# Designing a minibinder against a Streptomyces carrier domain protein

The starting design is a helical minibinder of 71 residues: MKKKKLTKKEKENLARYIDNYIAYEENGEPGLDDIELLSLDEVKEMLPDMPDDLKRLFKRIIEYVEKAEKQ

Its target is a carrier domain-containing protein from Streptomyces, or possibly one domain of it: MTHTLLDTPHFTGIGRRTSDGRHVVAVSLRSYLSVPEIRAALAETLGEEAGGAGAAGETEFVVLHADEAVDADAVSDTRLATGRLHVMRTPGSEVETSLAERVVSMMTEDAVVSMTDSVADLGGDSLMCLELSEAFIGQWGVEIDPVEIFRANSLKELAEDIEARQ

This is the structural model for those sequences.
């Protein structure tokens, strides 16, 4: 059931927790990765096992601190309840779709983003946020300053802000 | 005609000010470093060309920087 991986290029540890029908993977990173990069690494690492995930990137996960244990019991119920749970949510509206496409266009690879990702989760910085603020004016005629963009908890929250200000 | 878009260099320089401001708000501590890419006077000269929300943000950033410089 639980599995610790020491030979992957991206993880120092990986474990699974199943509770109440929810499958959550806990990961410890060898070095910094953005959330889309973690999803790609998980799909590569786990996609071949028996009972592998359906669509790519559907694995739900939490990122452990460097000093957290990585075995099956490393992810407590409290950590699952309070930690930042990363899930895959595709765009559900025209604004969400356009926002996700704009964000992907600013990234260096074919990143798959979730509407639950924040700019920080994507590895974005203040320059990206400034460029997004310009794009919001050009595309939707709305003003959201770069600090607000950086601090939004998710792309879904940004899309809601755009819709509310139209 | 008036300027309508920030240049790449201007955006990079303004992003440094934004980074410093975010660090200030998260740490609760003024005293961010010198902004060696643009002077504060140059940032002030850019204010009229900014959209309203960006202008309001940079007015707060300017106040923060000036307060930090006075100690």
């Amino acid at each position: 059931m639980t599995h610790t991986l020491l030979d992957t290029p991206h993880f120092t540890g990986i474990g699974r927790r199943t509770s109440d029908g929810r499958h959550v993977v806990a990961v410890s990173l060898r070095s910094y990765l953005s959330v889309p990069e973690i999803r790609a690494a998980l799909a590569e690492t786990l996609g071949e096992e028996a009972g592998g995930a359906g669509a790519a990137g559907e694995t739900e996960f939490v990122v452990l601190h460097a000093d957290e244990a990585v075995d099956a019991d490393a992810v407590s119920d409290t950590r699952l309840a309070t930690g930042r749970l990363h899930v895959m949510r595709t765009p559900g509206s025209e604004v969400e779709t356009s926002l996700a496409e704009r964000v992907v266009s600013m990234m260096t690879e074919d990143a798959v983003v979730s509407m639950t990702d924040s700019v920080a989760d994507l590895g974005g910085d203040s320059l990206m946020c400034l460029e997004l603020s310009e794009a919001f004016i050009g595309q939707w005629g709305v003003e959201i300053d770069p600090v607000e963009i950086f601090r939004a908890n998710s792309l879904k929250e940004l899309a809601e802000d755009i819709e509310a200000r139209q | 005609m008036k300027k309508k878009k920030l240049t790449k260099k201007e955006k990079e320089n303004l992003a440094r000010y934004i980074d410093n401001y975010i660090a200030y708000e998260e740490n609760g501590e003024p005293g961010l470093d010198d902004i060696e890419l643009l002077s504060l006077d140059e940032v002030k000269e850019m204010l009229p060309d900014m959209p309203d929300d960006l202008k309001r943000l940079f007015k707060r950033i300017i106040e923060y920087v000036e307060k930090a410089e006075k100690q």

All structures here are computed, and every effect on binding is judged from the modelled interface rather than measured. Mutations are always in the binder, and residues numbered above 71 belong to the target. Each mutant is compared with the parent sequence, the best design up to that point.

The binder sits on the target through its first and third helices. In helix 1, Lys11 lies against target Leu130 and forms a salt bridge with Glu134. Ala15 touches Ser126 and Leu127, Ile18 meets Ser126 and Pro146, and Asp19 hydrogen-bonds to Ser126. Further along, Ile22 rests on Val147 and Phe150, and Glu25 pairs with Arg151. Pro51, in a loop, covers target Ile137. In helix 3, Asp52 and Asp53 make backbone hydrogen bonds to Glu143, while Leu54 and Leu57 gather around Pro146.

Mutant 1 changes Leu14 to Ala and Asp53 to Glu. Leu14, in helix 1, grazes target Leu130, while Asp53 lies against Glu143 and pairs with Arg165. The combination is predicted to be severely damaging. No reliable complex emerges, so lost leucine packing cannot be separated from the effect of a longer acidic side chain.

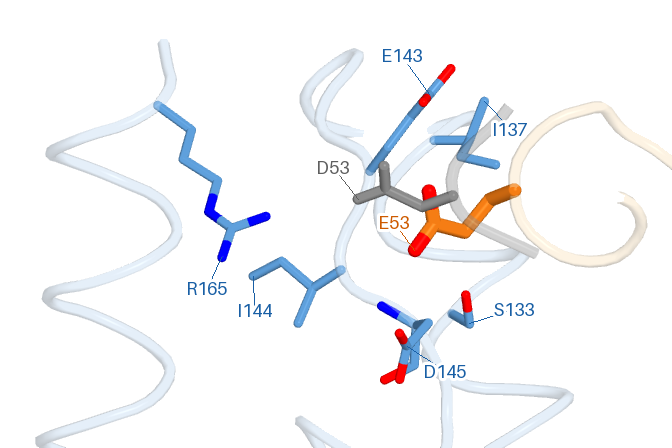
Asp53 to Glu near target Glu143 and Arg165, with the old side chain gray, the new one orange and target residues blue. Throughout, dashed lines are the polar contacts of just the one model drawn; the text counts only contacts that most of the models share.

Mutant 2 changes Leu14 to Tyr, at the edge of target Leu130, and Ile22 to Asp, over Val147 and Phe150. Heavy damage is predicted, and the binder's placement becomes uncertain. Burying a carboxylate against nonpolar residues is probably costly, although the larger tyrosine may contribute.

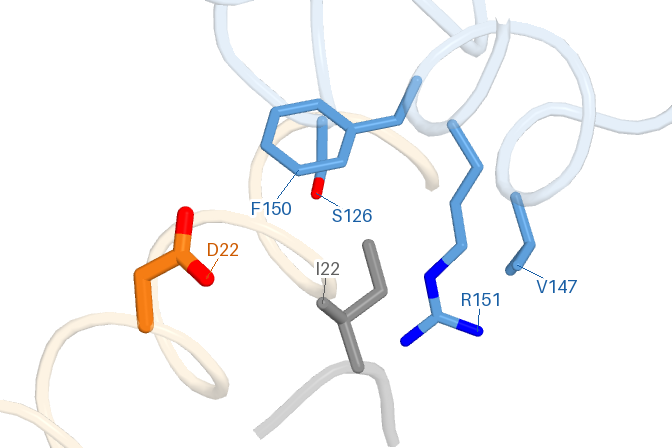
Ile22 to Asp, overlaid on the parent's pose, near target Val147 and Phe150.

Mutant 3 changes only Ile18 to Leu, where helix 1 meets target Ser126 and Pro146. This is predicted to be damaging. Leucine touches the same residues, so the contacts do not explain the result; isoleucine's branching may simply fit better.

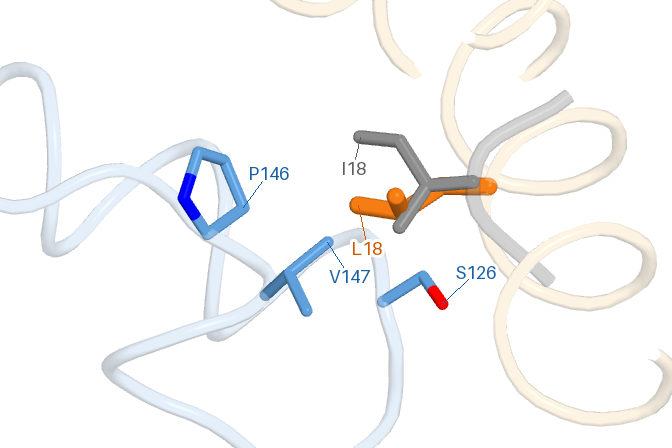
Ile18 to Leu beside target Ser126, Pro146 and Val147.

Mutant 4 alters the start of helix 3 with Asp52 to Glu, Asp53 to Gly and Leu54 to Met. Both aspartates bond to target Glu143, and the leucine spans Leu130 and Pro146. The set is predicted to be damaging. Gly53 keeps its backbone bond, but Glu52 only brushes Glu143, Met54 loses Pro146, and Glu25 no longer lies against Arg151. A generally looser fit seems likely.

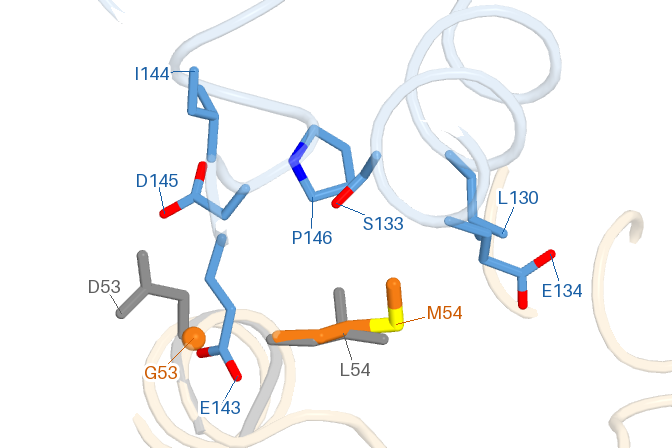
Asp53 to Gly and Leu54 to Met near target Leu130, Glu143 and Pro146.

Mutant 5 carries Asn20 to Gln and Asn27 to Met in helix 1, plus Leu32 to Pro in a loop. None of the original residues steadily touches the target. The prediction is that the mutations are damaging. The replacements also stay clear, while Glu25 loses its packing against target Arg151, hinting at an indirect effect on the binder's shape.

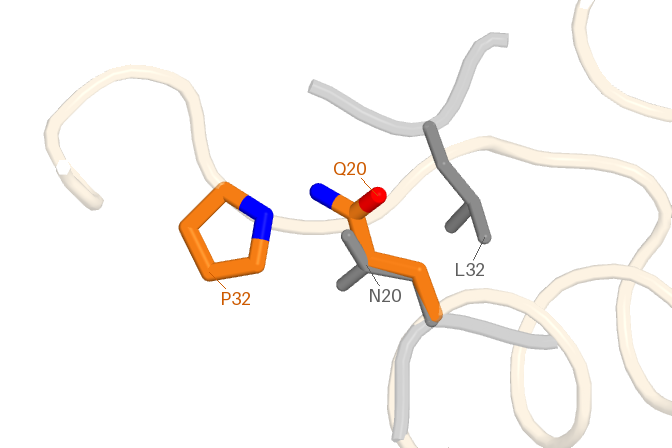
Asn20 to Gln and Leu32 to Pro, with no target residue close enough to draw.

Mutant 6 changes Lys8 to Arg, at a helix 1 position with no lasting target contact. It is predicted to be tolerated, with essentially no change, and the parent sequence stays. Arginine finds no partner either, consistent with a neutral exchange of positive side chains.

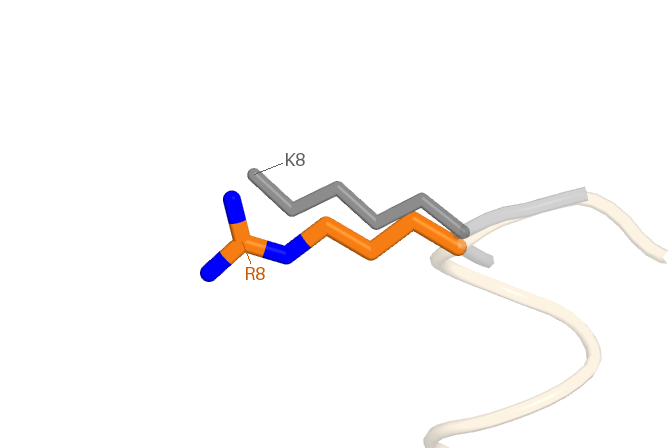
Lys8 to Arg, with no target residue within drawing range.

Mutant 7 changes Glu25 to Leu, replacing the helix 1 residue that forms a salt bridge with target Arg151. The mutation is predicted to be advantageous and enters the parent sequence. Leucine only skims Val147 and Arg151. Exposed salt bridges often gain little over contact with water, so a moderately sized, helix-favoring nonpolar residue may suit this edge better.

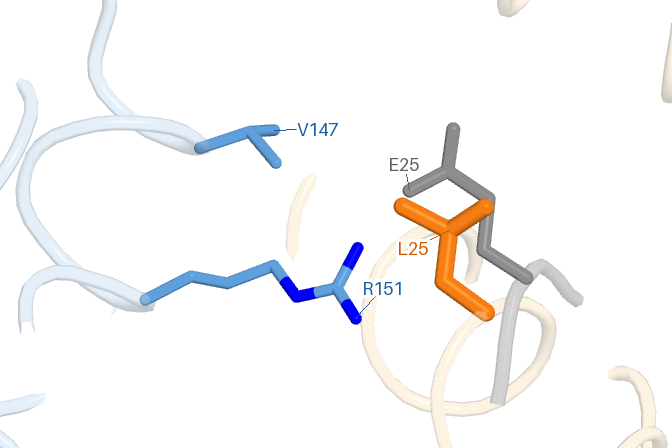
Glu25 to Leu beside target Val147 and Arg151.

Mutant 8 combines Lys4 to Arg, in the opening loop, with Lys8 to Arg. Neither lysine has a steady target partner. Together they are predicted to be advantageous, and both are carried forward. Arg8 now forms a salt bridge with target Glu131, while Arg4 remains free. The bridge may help, but Arg8 alone made no difference earlier, so it cannot take sole credit.

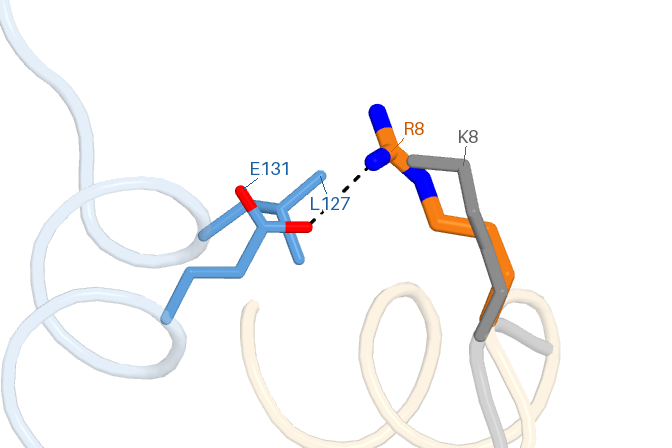
Lys8 to Arg near target Leu127 and Glu131.

Mutant 9 changes Leu25 to Phe, where leucine lightly touches target Val147 and Arg151. This is predicted to be very damaging. Phenylalanine holds no steady contact, Asp52 loses its bond to Glu143, and Leu54 leaves Leu130, although binder Arg56 gains a salt bridge with Glu143. The bulky ring may shift how the whole binder sits.

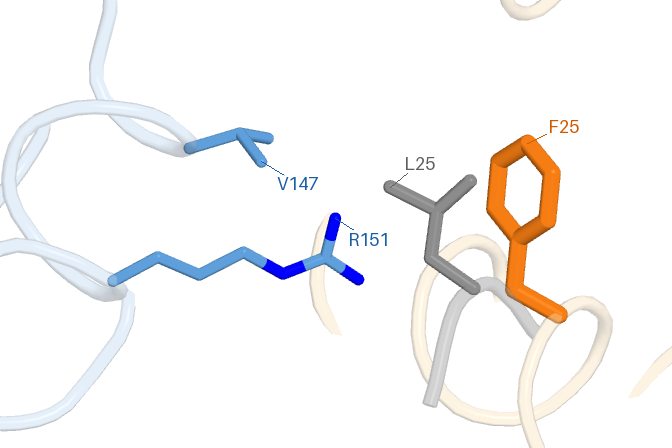
Leu25 to Phe beside target Val147 and Arg151.

Mutant 10 makes Lys11 to Arg, Asp52 to Gln and Leu57 to Tyr. In the parent sequence, Lys11 engages target Leu130 and Glu134, Asp52 bonds to Glu143, and Leu57 rests on Asp145 and Val147. The predicted effect is strongly damaging. Without a dependable bound structure, crowding by tyrosine is only one possible cause.

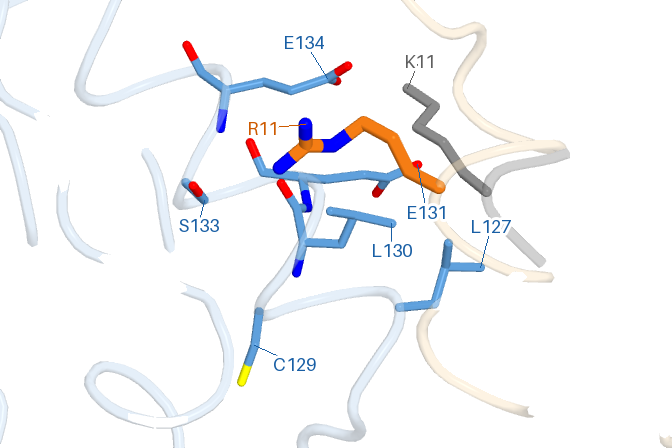
Lys11 to Arg, overlaid on the parent's pose, near target Leu130, Glu131 and Glu134.

Mutant 11 has Glu12 to Trp, Pro51 to Ala and Leu54 to Glu. Glu12, in helix 1, touches target Leu127, Pro51 covers Ile137, and Leu54 meets Leu130 and Pro146. These mutations are predicted to be highly damaging, leaving no trustworthy docking. A charge at the nonpolar site of Leu54 is a plausible cause, though it is not tested alone.

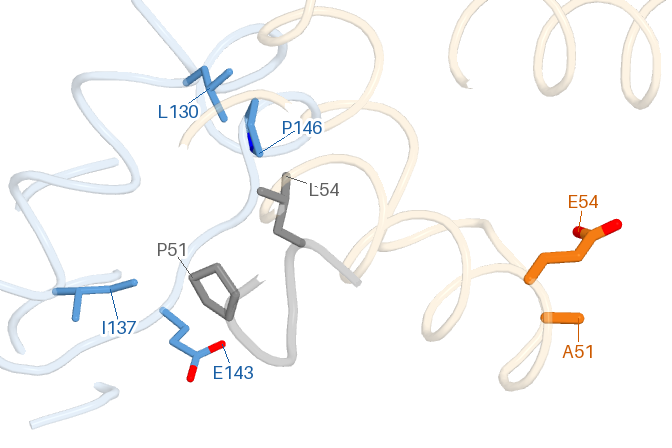
Leu54 to Glu and Pro51 to Ala, overlaid on the parent's pose, near target Leu130, Ile137 and Pro146.

Mutant 12 brings together Leu25 to Glu, Asp34 to Glu in a loop, and Val43 to Ile in helix 2. Only Leu25 reaches the target, brushing Val147 and Arg151. A damaging effect is predicted. The salt bridge to Arg151 returns, but one between binder Arg60 and target Asp145 disappears. This agrees with a preference for leucine at position 25, although the other mutations may matter.

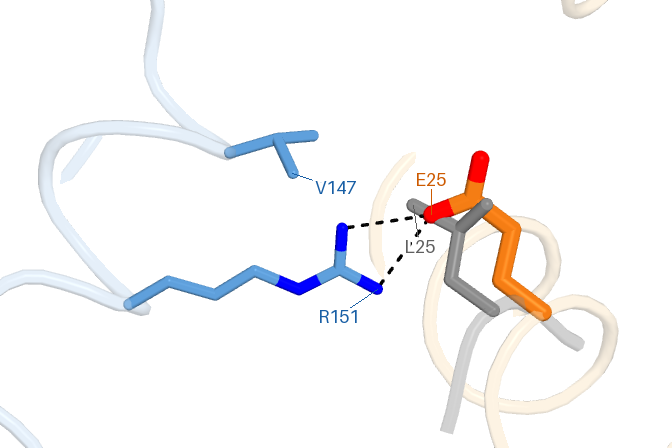
Leu25 to Glu beside target Val147 and Arg151.

Mutant 13 changes Ala15 to Val and Ile18 to Val. Both positions touch target Ser126, with Ala15 also against Leu127 and Ile18 against Pro146. The pair is predicted to be severely damaging, and the binder has no well-defined position. Valine may be too large for the first site, too short for the second, or both.

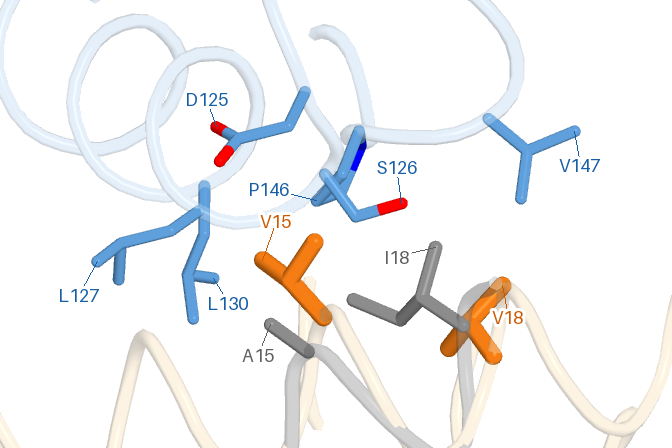
Ala15 to Val and Ile18 to Val, overlaid on the parent's pose, near target Ser126, Leu127 and Pro146.

Mutant 14 carries Ala15 to Val, Asp19 to Thr and Ile22 to Leu, along the face of helix 1 that meets target Ser126, Leu127, Val147 and Phe150. Predicted damage is large, and no convincing complex forms. Sharing Val15 with the previous mutant suggests crowding there, but threonine might also lose the hydrogen bond to Ser126.

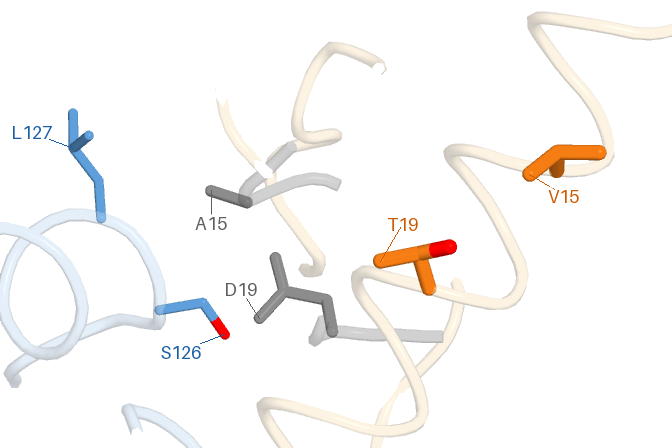
Ala15 to Val and Asp19 to Thr, overlaid on the parent's pose, beside target Ser126 and Leu127.

Mutant 15 makes Ile18 to Ser, Asp53 to Gln and Leu57 to Val. Ile18 contacts target Ser126 and Pro146, Asp53 contacts Glu143, and Leu57 contacts Asp145 and Val147. The trio is predicted to be very damaging. Its binding geometry is unresolved, but shrinking two nonpolar side chains probably hollows out the interface.

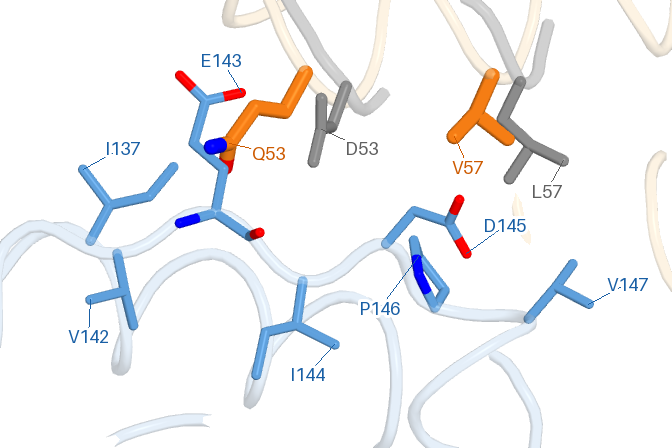
Asp53 to Gln and Leu57 to Val, overlaid on the parent's pose, near target Glu143, Asp145 and Val147.

Mutant 16 combines Leu6 to Phe, Arg8 to Lys and Asp53 to Ala. Leu6, in the opening loop, has no steady target contact, Arg8 pairs with Glu131, and Asp53 bonds to Glu143 while holding its charge near that residue and Glu148. The combination is predicted to be advantageous and becomes the parent sequence. Ala53 keeps the backbone bond and packing with Glu143. Phe6 and Lys8 make no lasting contact, and Glu12 leaves Leu127. Relief of charge repulsion is a reasonable explanation, though no mutant isolates it.

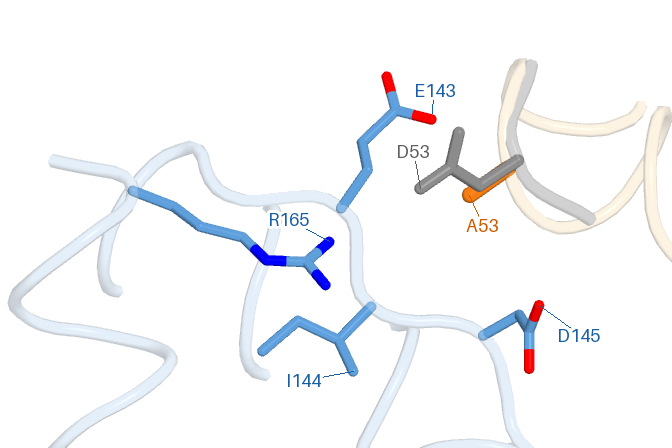
Asp53 to Ala near target Glu143, Asp145 and Arg165.

The best design overall is mutant 16: MKKRKFTKKEKENLARYIDNYIAYLENGEPGLDDIELLSLDEVKEMLPDMPDALKRLFKRIIEYVEKAEKQ

It differs from the start by Lys4 to Arg, Leu6 to Phe, Glu25 to Leu and Asp53 to Ala. Its interface is confidently modelled and predicted to be far better than the original.

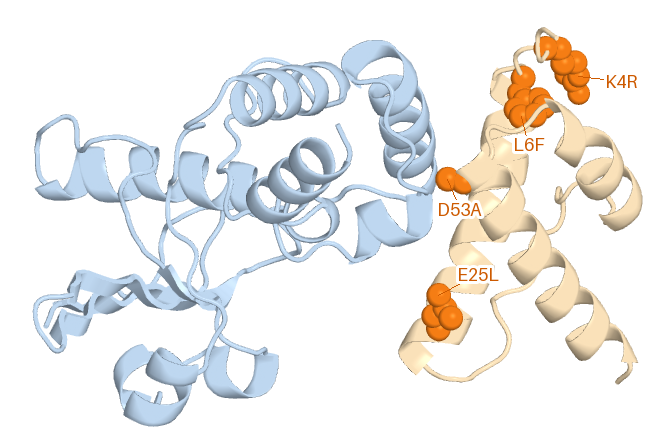
The final complex, with the target pale blue, the binder pale orange and side chains that differ from the start as orange spheres.

For this target, the predictions favor a closely fitted nonpolar center. Binder Ala15 stays small against Ser126 and Leu127, Ile18, Leu54 and Leu57 surround Pro146, Ile22 covers Val147 and Phe150, and Pro51 rests on Ile137. Of these, only Ile18 is tested alone, and it is preferred over leucine. Polar contacts frame the center: Lys11 and Arg60 pair with target Glu134 and Asp145, Asp19 bonds to Ser126, and positions 52 and 53 make backbone bonds to Glu143.

At the edges, the predictions favor leucine over glutamate or phenylalanine at binder position 25 and, more tentatively, uncharged alanine at 53 beside the target's acidic residues. Mostly on the evidence of combined mutations, they argue against placing charges at 22 or 54, enlarging Ala15, shortening Ile18, or changing the size of Leu57.